Our target is a bacterial protein of the VOC family, and the sequence we work with may be one domain of it. The binder is a minibinder of 81 residues. Here is the target, then the starting design.

Target sequence: MKLRTDEFLFFSLNLPAARDYYINVLGCSLLGEEDWGFCLLSLPDGARIGLMHPRNWSGWREGESLPEPVLCLRTDDLDTALAQLRERGASCSEPDGQPGQARGCRLTDPDGRTIYLFEDPAEPC

Starting design: SLSEKEKEYIKKLADLIEIKARVMGFDTERLKELVEEFKEKISEGDYEEARKILEEIRENLMRQGMYGAQEEISYIEKKLQ

Modelled complex:
């Protein structure tokens, strides 16, 4: 089973301050920024961190606490990954998409957090 | 100027963009239409129109805050130049 980080999403009510902290204190590079309330950062090792205002996230309403961070994973072989995850006791949704095409699914961790898992299509040689 | 294998891969990446949006709970009603039109233009070899549709896909995703498809979009843009 070979899972890799696709992206780690954090939420911020003060996006400029959070972006500046990640860049200036943690040493991230800014990969992109959108006026609607999102920025994409990279740690020096290439891991990607998204920062987003929660008003753009489904189900959040003004006055609520920030949503928990969202973990997105990727794999080259979803069938193998799911078989091994289920063998280890993971709760996995049925994949969306078709074998040999793009696919994705959701995992639920023991605390009820949703983790997203996507299958990259094979790049031609 | 794309091989048939490259066209198929690019169409699969477009499907992945839609799958990501749907699995993460974003609204995919318009995105689904754009992805199907994009794949049609790729199959026809109309890369100028495919590039225009890809930009509409990018704008749709960004307006919704869909953050996970930037690598797929960048790869496709590079191949269509």
């Amino acid at each position: 089973m070979k899972l890799r980080t696709d992206e780690f999403l954090f939420f911020s009510l003060n996006l400029p301050a959070a972006r500046d902290y990640y860049i200036n204190v943690l040493g991230c590079s800014l990969l992109g920024e959108e006026d609607w309330g999102f920025c994409l950062l990279s740690l020096p090792d290439g891991a990607r961190i998204g920062l987003m205002h929660p008003r753009n996230w489904s189900g959040w309403r003004e006055g609520e606490s920030l949503p928990e961070p969202v973990l997105c994973l990727r794999t080259d072989d979803l069938d193998t990954a799911l078989a091994q995850l289920r063998e280890r006791g993971a709760s996995c949704s049925e994949p969306d998409g078709q074998p040999g095409q793009a696919r994705g699914c959701r995992l639920t961790d023991p605390d009820g957090r949703t983790i997203y898992l996507f299958e990259d299509p094979a790049e031609p040689c | 100027s794309l091989s048939e294998k490259e066209k198929e891969y690019i169409k699969k990446l477009a499907d992945l963009i839609e799958i990501k949006a749907r699995v993460m709970g974003f609204d995919t009603e318009r995105l689904k239409e754009l992805v199907e039109e994009f794949k049609e233009k790729i199959s026809e070899g109309d890369y100028e129109e495919a590039r225009k549709i890809l930009e509409e896909i990018r704008e749709n995703l960004m307006r919704q805050g869909m953050y996970g498809a930037q690598e797929e979009i960048s790869y496709i843009e590079k191949k269509l130049q």

Everything that follows, the structures as well as the effects on binding, is computed rather than measured, and could be wrong.

Let's see how the starting design sits. Most of its modelled contacts come from helix 1. Near the start of that helix, binder Y9 lies along the target's closing stretch, P121 to P124. Binder K12 and L13 also rest on target P121, and K12 hydrogen-bonds to the backbone of target G100. Further along, binder L16 and I19 meet target A102, and I19 also reaches D96 and R103. Binder V23 and M24 settle among target Y116 and F118, with V23 touching G104 and C105 as well.

Charge frames this greasy strip. Binder K20 pairs with target D6, and binder R22 with target D96. On the other side of the interface, binder M62 in helix 3 lies against target W36, Y67 in a loop fills a pocket lined by target E7, L9, F38, W57 and C72, and E71 in helix 4 pairs with target R48 and R74.

We now change one residue at a time. Each mutation is made on the reference, meaning the best design so far, and is compared with it. Try to guess each result before I give it.

The first step is L16→I, in the middle of helix 1. In the reference, binder L16 rests on target A102, a small residue on a strand. The mutant ranks worse, so the starting design remains the reference. The new side chain isn't placed confidently, so we can't read its contacts. Leucine and isoleucine are equally large and equally greasy, so the likely problem is shape: isoleucine branches closer to the backbone.

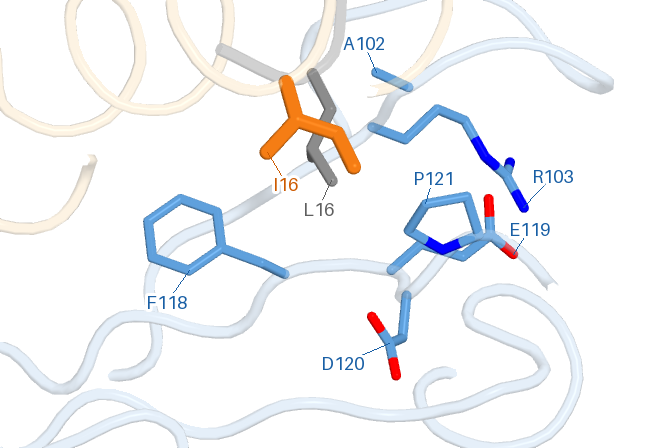
L16→I in close-up near target A102, F118 and P121, with the old side chain in gray, the new one in orange and the target's residues in blue. These views use one predicted model apiece and draw its polar contacts as dashes; the discussion ignores those that don't recur across predictions.

Next is E71→S, in helix 4. Binder E71 lies along target R48 and forms salt bridges with target R48 and R74. Swapping it is predicted to leave binding about the same, and the reference stays. S71 keeps a hydrogen bond to target R48, but both salt bridges are gone. Elsewhere, binder Y67 lets go of target L9, and binder E72 comes near target D6, which has the same negative charge. That hydrogen bond may make up for part of what is lost.

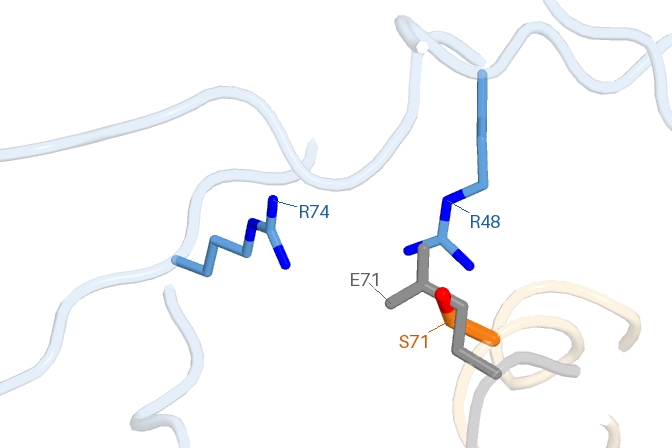
E71→S in close-up, with target R48 and R74.

The third step is G68→L, in the loop before helix 4. Binder G68 has no side chain to offer and only grazes target D6 and E7. Predicted affinity is about level with the reference, which we keep. L68 does make new contacts, with target E7, C72 and F118, and binder M24 now reaches target W57. More contact brings no predicted gain here, perhaps because part of what the leucine meets is the charged E7.

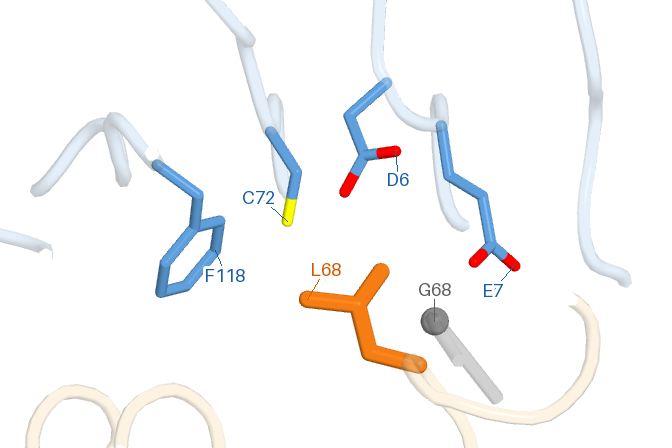
G68→L in close-up, with target D6, E7, C72 and F118.

Now V23→Y, back in helix 1. Binder V23 is in the thick of the interface, touching target G104, C105, Y116 and F118. This mutation is predicted to destabilize the complex strongly, and the reference doesn't change. The tyrosine isn't placed with any confidence. Tyrosine is much larger than valine and carries a polar hydroxyl, so the probable reason is that this closely surrounded spot has no room for it.

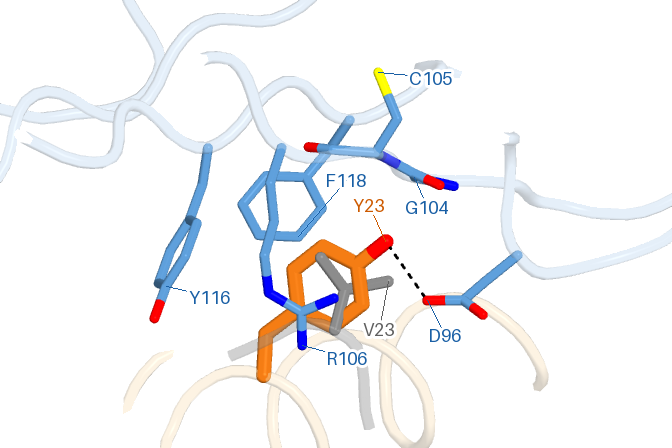
V23→Y in close-up, with target G104, C105, Y116 and F118 among the residues around it.

The fifth step is L13→D, one of the helix 1 residues covering target P121. It comes out behind in the prediction, and we stay with the starting design. The model gives no reliable position for D13. The simplest reading is polarity: a charged group is a poor replacement for a greasy one against a proline.

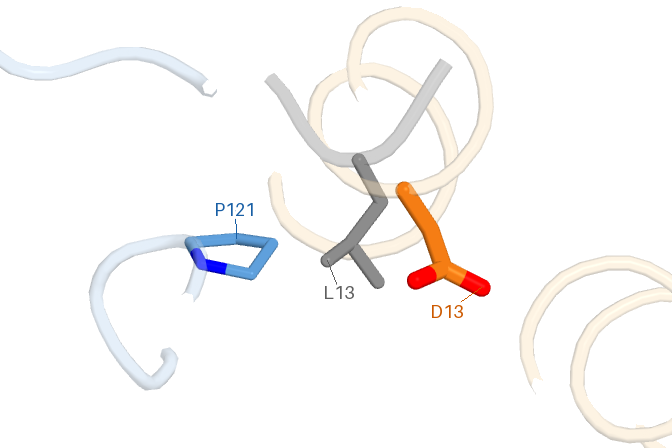
L13→D in close-up, with target P121.

We return to position 71 with E71→K. As before, the reference has a glutamate lying on target R48 and paired with R48 and R74. K71 is predicted to bind about as well as the reference, so nothing is carried forward. The lysine still lies along target R48, though both salt bridges are lost and two positive charges now sit side by side. One might expect a penalty for that, and the contacts don't show why none appears.

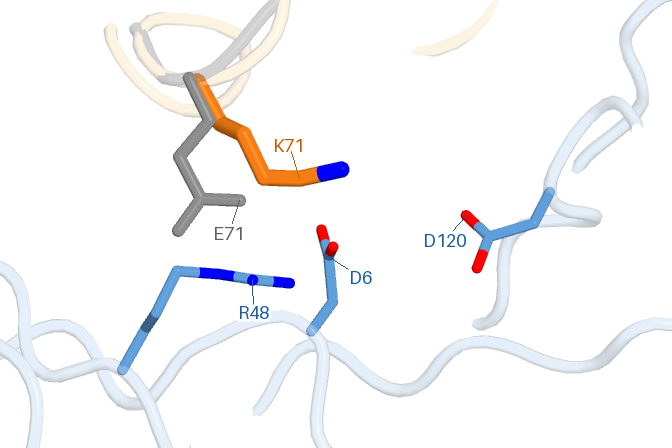
E71→K in close-up, the old binder laid onto the new pose, with target D6, R48 and D120.

Step seven is M62→R, in helix 3. Binder M62 rests on the broad aromatic face of target W36. The mutation is predicted to improve binding, and the design carrying R62 becomes the new reference. R62 still lies against target W36. Not everything moves in its favor: binder K12 loses its hydrogen bond to the backbone of target G100, and binder E72 again sits near target D6. A likely reason for the gain is charge, since target E34 and D35 are both acidic and close by, although no salt bridge to either is modelled yet.

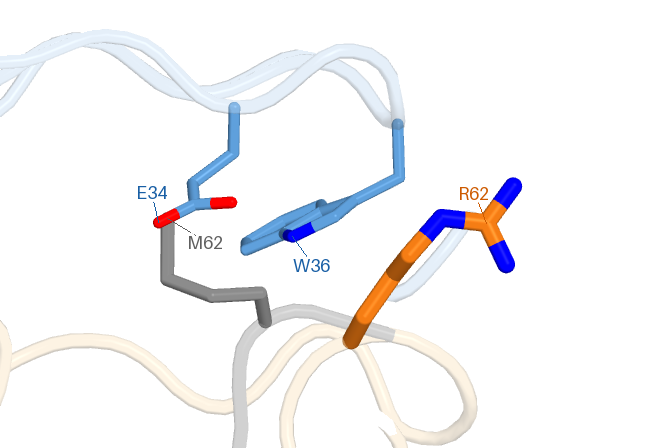
M62→R in close-up, with target E34 and W36.

The same position comes up again straight away, with R62→L. The reference now has the arginine on target W36. Predicted affinity is much lower, and R62 stays. On contacts alone this is surprising: L62 touches both target E34 and W36, binder M24 reaches target W57, and binder E71 regains its salt bridge with target R74. What the leucine can't supply is positive charge, which fits the idea that the acidic surroundings matter.

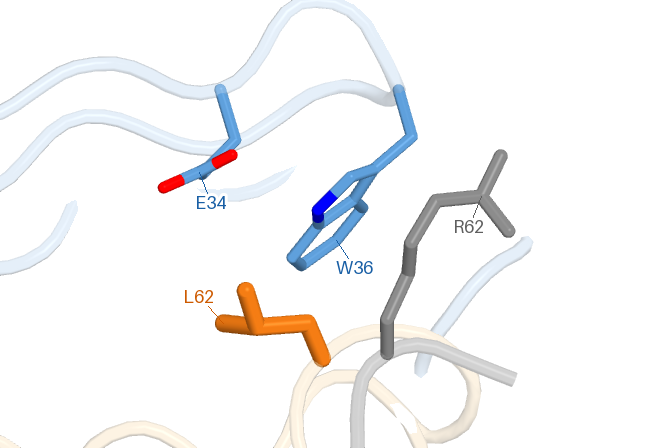
R62→L in close-up, with target E34 and W36.

Next, K12→R in helix 1. In the current reference, binder K12 only lies on target P121. The mutant is level with the reference in the prediction, and we keep the lysine. R12 still covers target P121 and restores a hydrogen bond to the backbone of target G100. Both side chains are long and positively charged, so a similar result is reasonable.

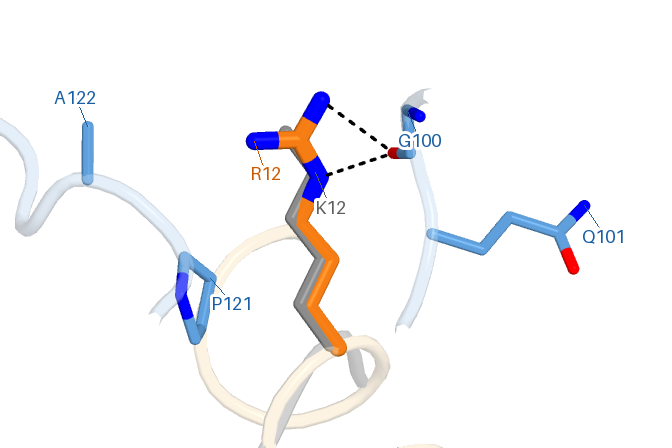
K12→R in close-up, with target G100, Q101, P121 and A122.

The tenth step is G68→N, in the loop once more. Binder G68 still does little more than brush target D6 and E7. The asparagine makes next to no difference to predicted binding, and the reference stands. N68 sits loosely near target D6, E7, C72 and F118. Around it the changes are mixed: binder K12 regains its bond to the backbone of target G100, M24 touches target C72 and E71 pairs with target R74, while binder R58 loses its salt bridge with target E34. Those gains and that loss may roughly cancel.

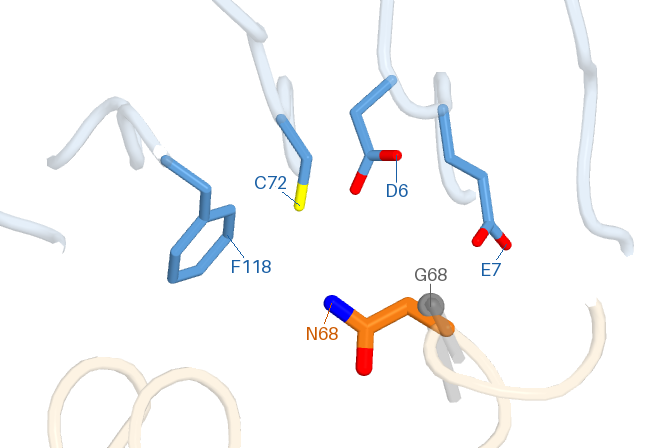
G68→N in close-up, with target D6, E7, C72 and F118.

Now K12→S. Binder K12, as we saw, lies over target P121. The serine ranks worse, and the lysine is kept. S12 still touches target P121, so the listed contact survives. But serine is short and uncharged, and it probably covers the proline less well than a long lysine or arginine does.

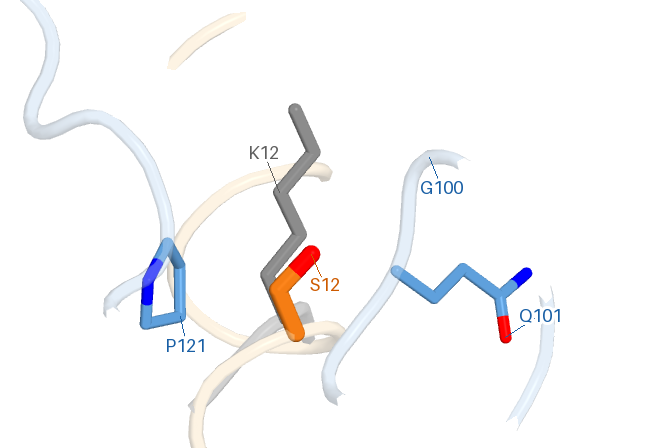
K12→S in close-up, with target G100, Q101 and P121.

Step twelve is I19→V, a small trim in helix 1. In the reference, binder I19 rests on target A102 and R103. The mutation comes out ahead in the prediction, and V19 joins R62 in the new reference. V19 touches the same two target residues, and its neighbor on the binder, V23, now also meets target D96. Valine is one carbon smaller than isoleucine, so a slightly better fit is the likely explanation, though the contacts hardly prove it.

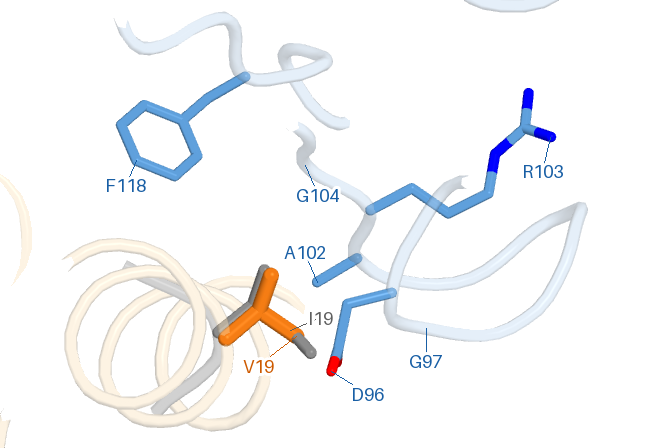
I19→V in close-up, with target D96, A102, R103 and F118 among the residues around it.

We go back to position 13 with L13→G. Binder L13 is still the greasy cover on target P121. Removing its side chain is predicted to impair binding severely, and the reference keeps its leucine. G13 scarcely meets target P121, and binder E71 leaves target R48 for a salt bridge with target R74. The plain inference is size: glycine has nothing with which to cover the proline.

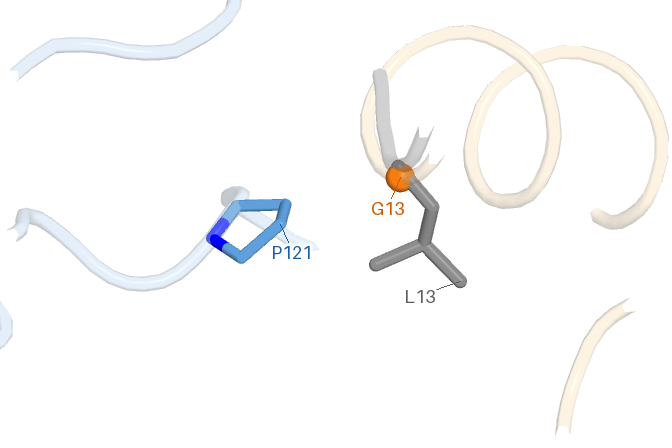
L13→G in close-up, with target P121.

Next comes F26→Y, in the loop after helix 1. Binder F26 touched target W57 in the starting design, but in the current reference it holds no lasting contact with the target. The mutant ranks better, and Y26 is carried forward with R62 and V19. Y26 has no steady contact with the target either, so nothing at the position itself explains the result. What does change is elsewhere: binder R62 now forms a salt bridge with target D35. That may contribute, but we can't say that the tyrosine causes it.

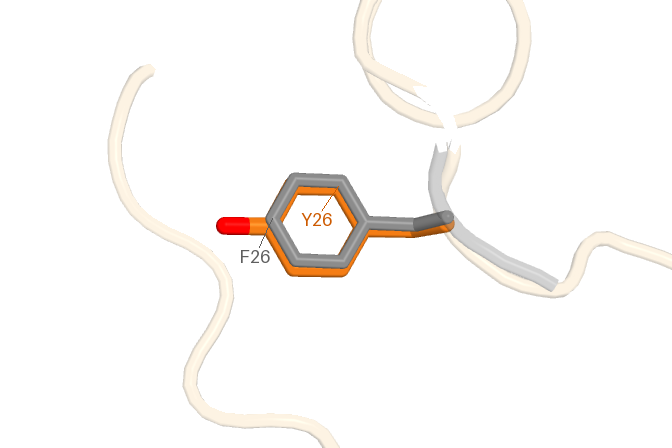
F26→Y in close-up, where no target residue is close enough to be drawn.

Position 71 returns with E71→Q. In this reference, binder E71 lies against target L40 and R48. The glutamine is predicted to weaken binding by a wide margin, and the glutamate stays. Yet Q71 hydrogen-bonds to target D6 and R48, and binder L16 gains a contact with target P121. Losing the negative charge can't be the whole answer, because serine and lysine lose it too and came out about even, albeit on an earlier reference. The contacts leave this one unexplained.

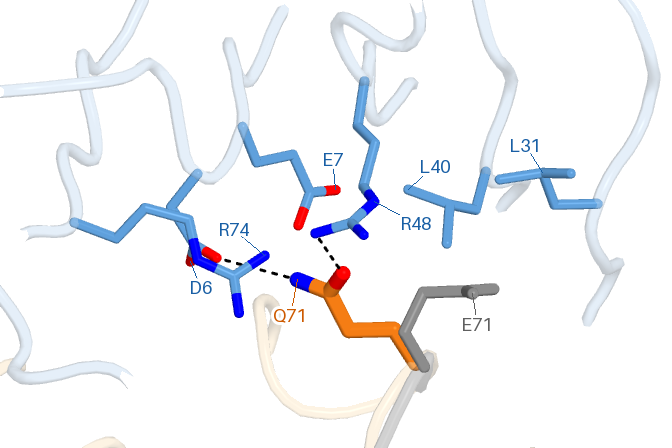
E71→Q in close-up, with target D6, L40, R48 and R74 among the residues around it.

Then D15→V, in helix 1. Binder D15 sits at the edge, only loosely near target Q101 and A102. The prediction puts the mutant about even with the reference, which is unchanged. V15 does rest on target A102, but binder V19 gives up its own contact with that same residue. One greasy contact seems to have been traded for another.

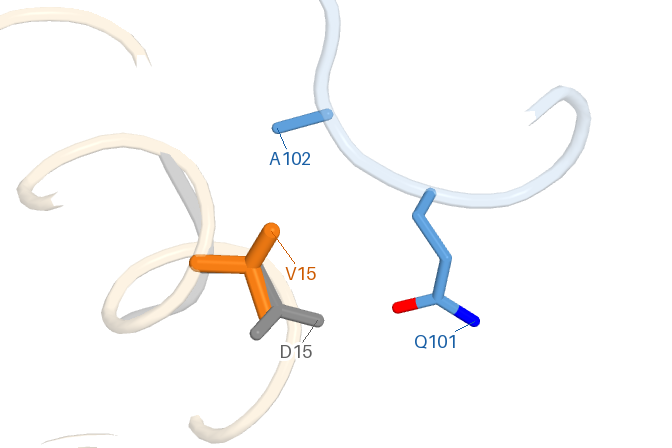
D15→V in close-up, with target Q101 and A102.

That was the last step, so the best design overall is the reference we hold now, which differs from the start by M62→R, I19→V and F26→Y.

Final design: SLSEKEKEYIKKLADLIEVKARVMGYDTERLKELVEEFKEKISEGDYEEARKILEEIRENLRRQGMYGAQEEISYIEKKLQ

It is predicted to bind far better than the starting design, and its modelled interface is confident. Helix 1 still runs along the target from P124 to Y116, and binder V23 now also makes a backbone hydrogen bond to target R106. Binder R62 pairs with target D35 while lying on target W36, and Y67 sits among target L9, F38, M52 and W57.

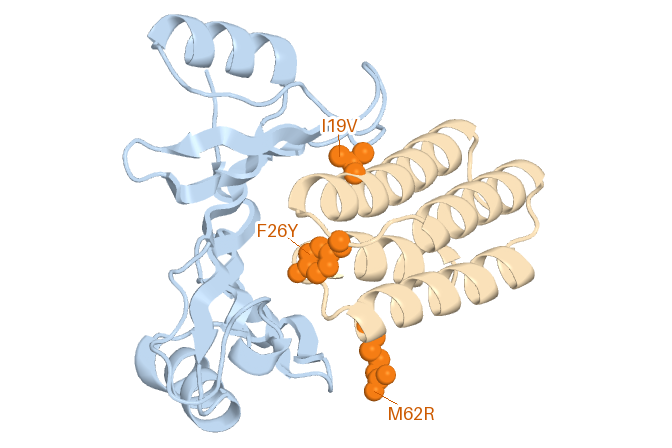
The whole final complex, with the target in pale blue, the binder in pale orange and the side chains that differ from the start as orange spheres.

So what does this target want from a binder? The predictions favor a greasy face on helix 1, fitted with care. Position 13 needs leucine's bulk over target P121; aspartate and glycine both lose there. Position 16 prefers leucine to isoleucine beside target A102. Position 19 favors the slightly smaller valine, and position 23 should avoid tyrosine. At position 12, long and positive works, as lysine or arginine, while serine falls behind.

Beside target W36, E34 and D35, position 62 favors arginine over both methionine and leucine, which points to positive charge alongside the aromatic contact. Tyrosine is favored at position 26, for reasons we can't see. Position 68 tolerates glycine, leucine or asparagine, and position 15 accepts aspartate or valine, so neither looks like a place to gain much. At position 71, keep glutamate and avoid glutamine, but draw no simple rule about charge. And the untested contacts, such as binder K20 with target D6 and R22 with target D96, look sensible to keep, though no mutation here has checked them.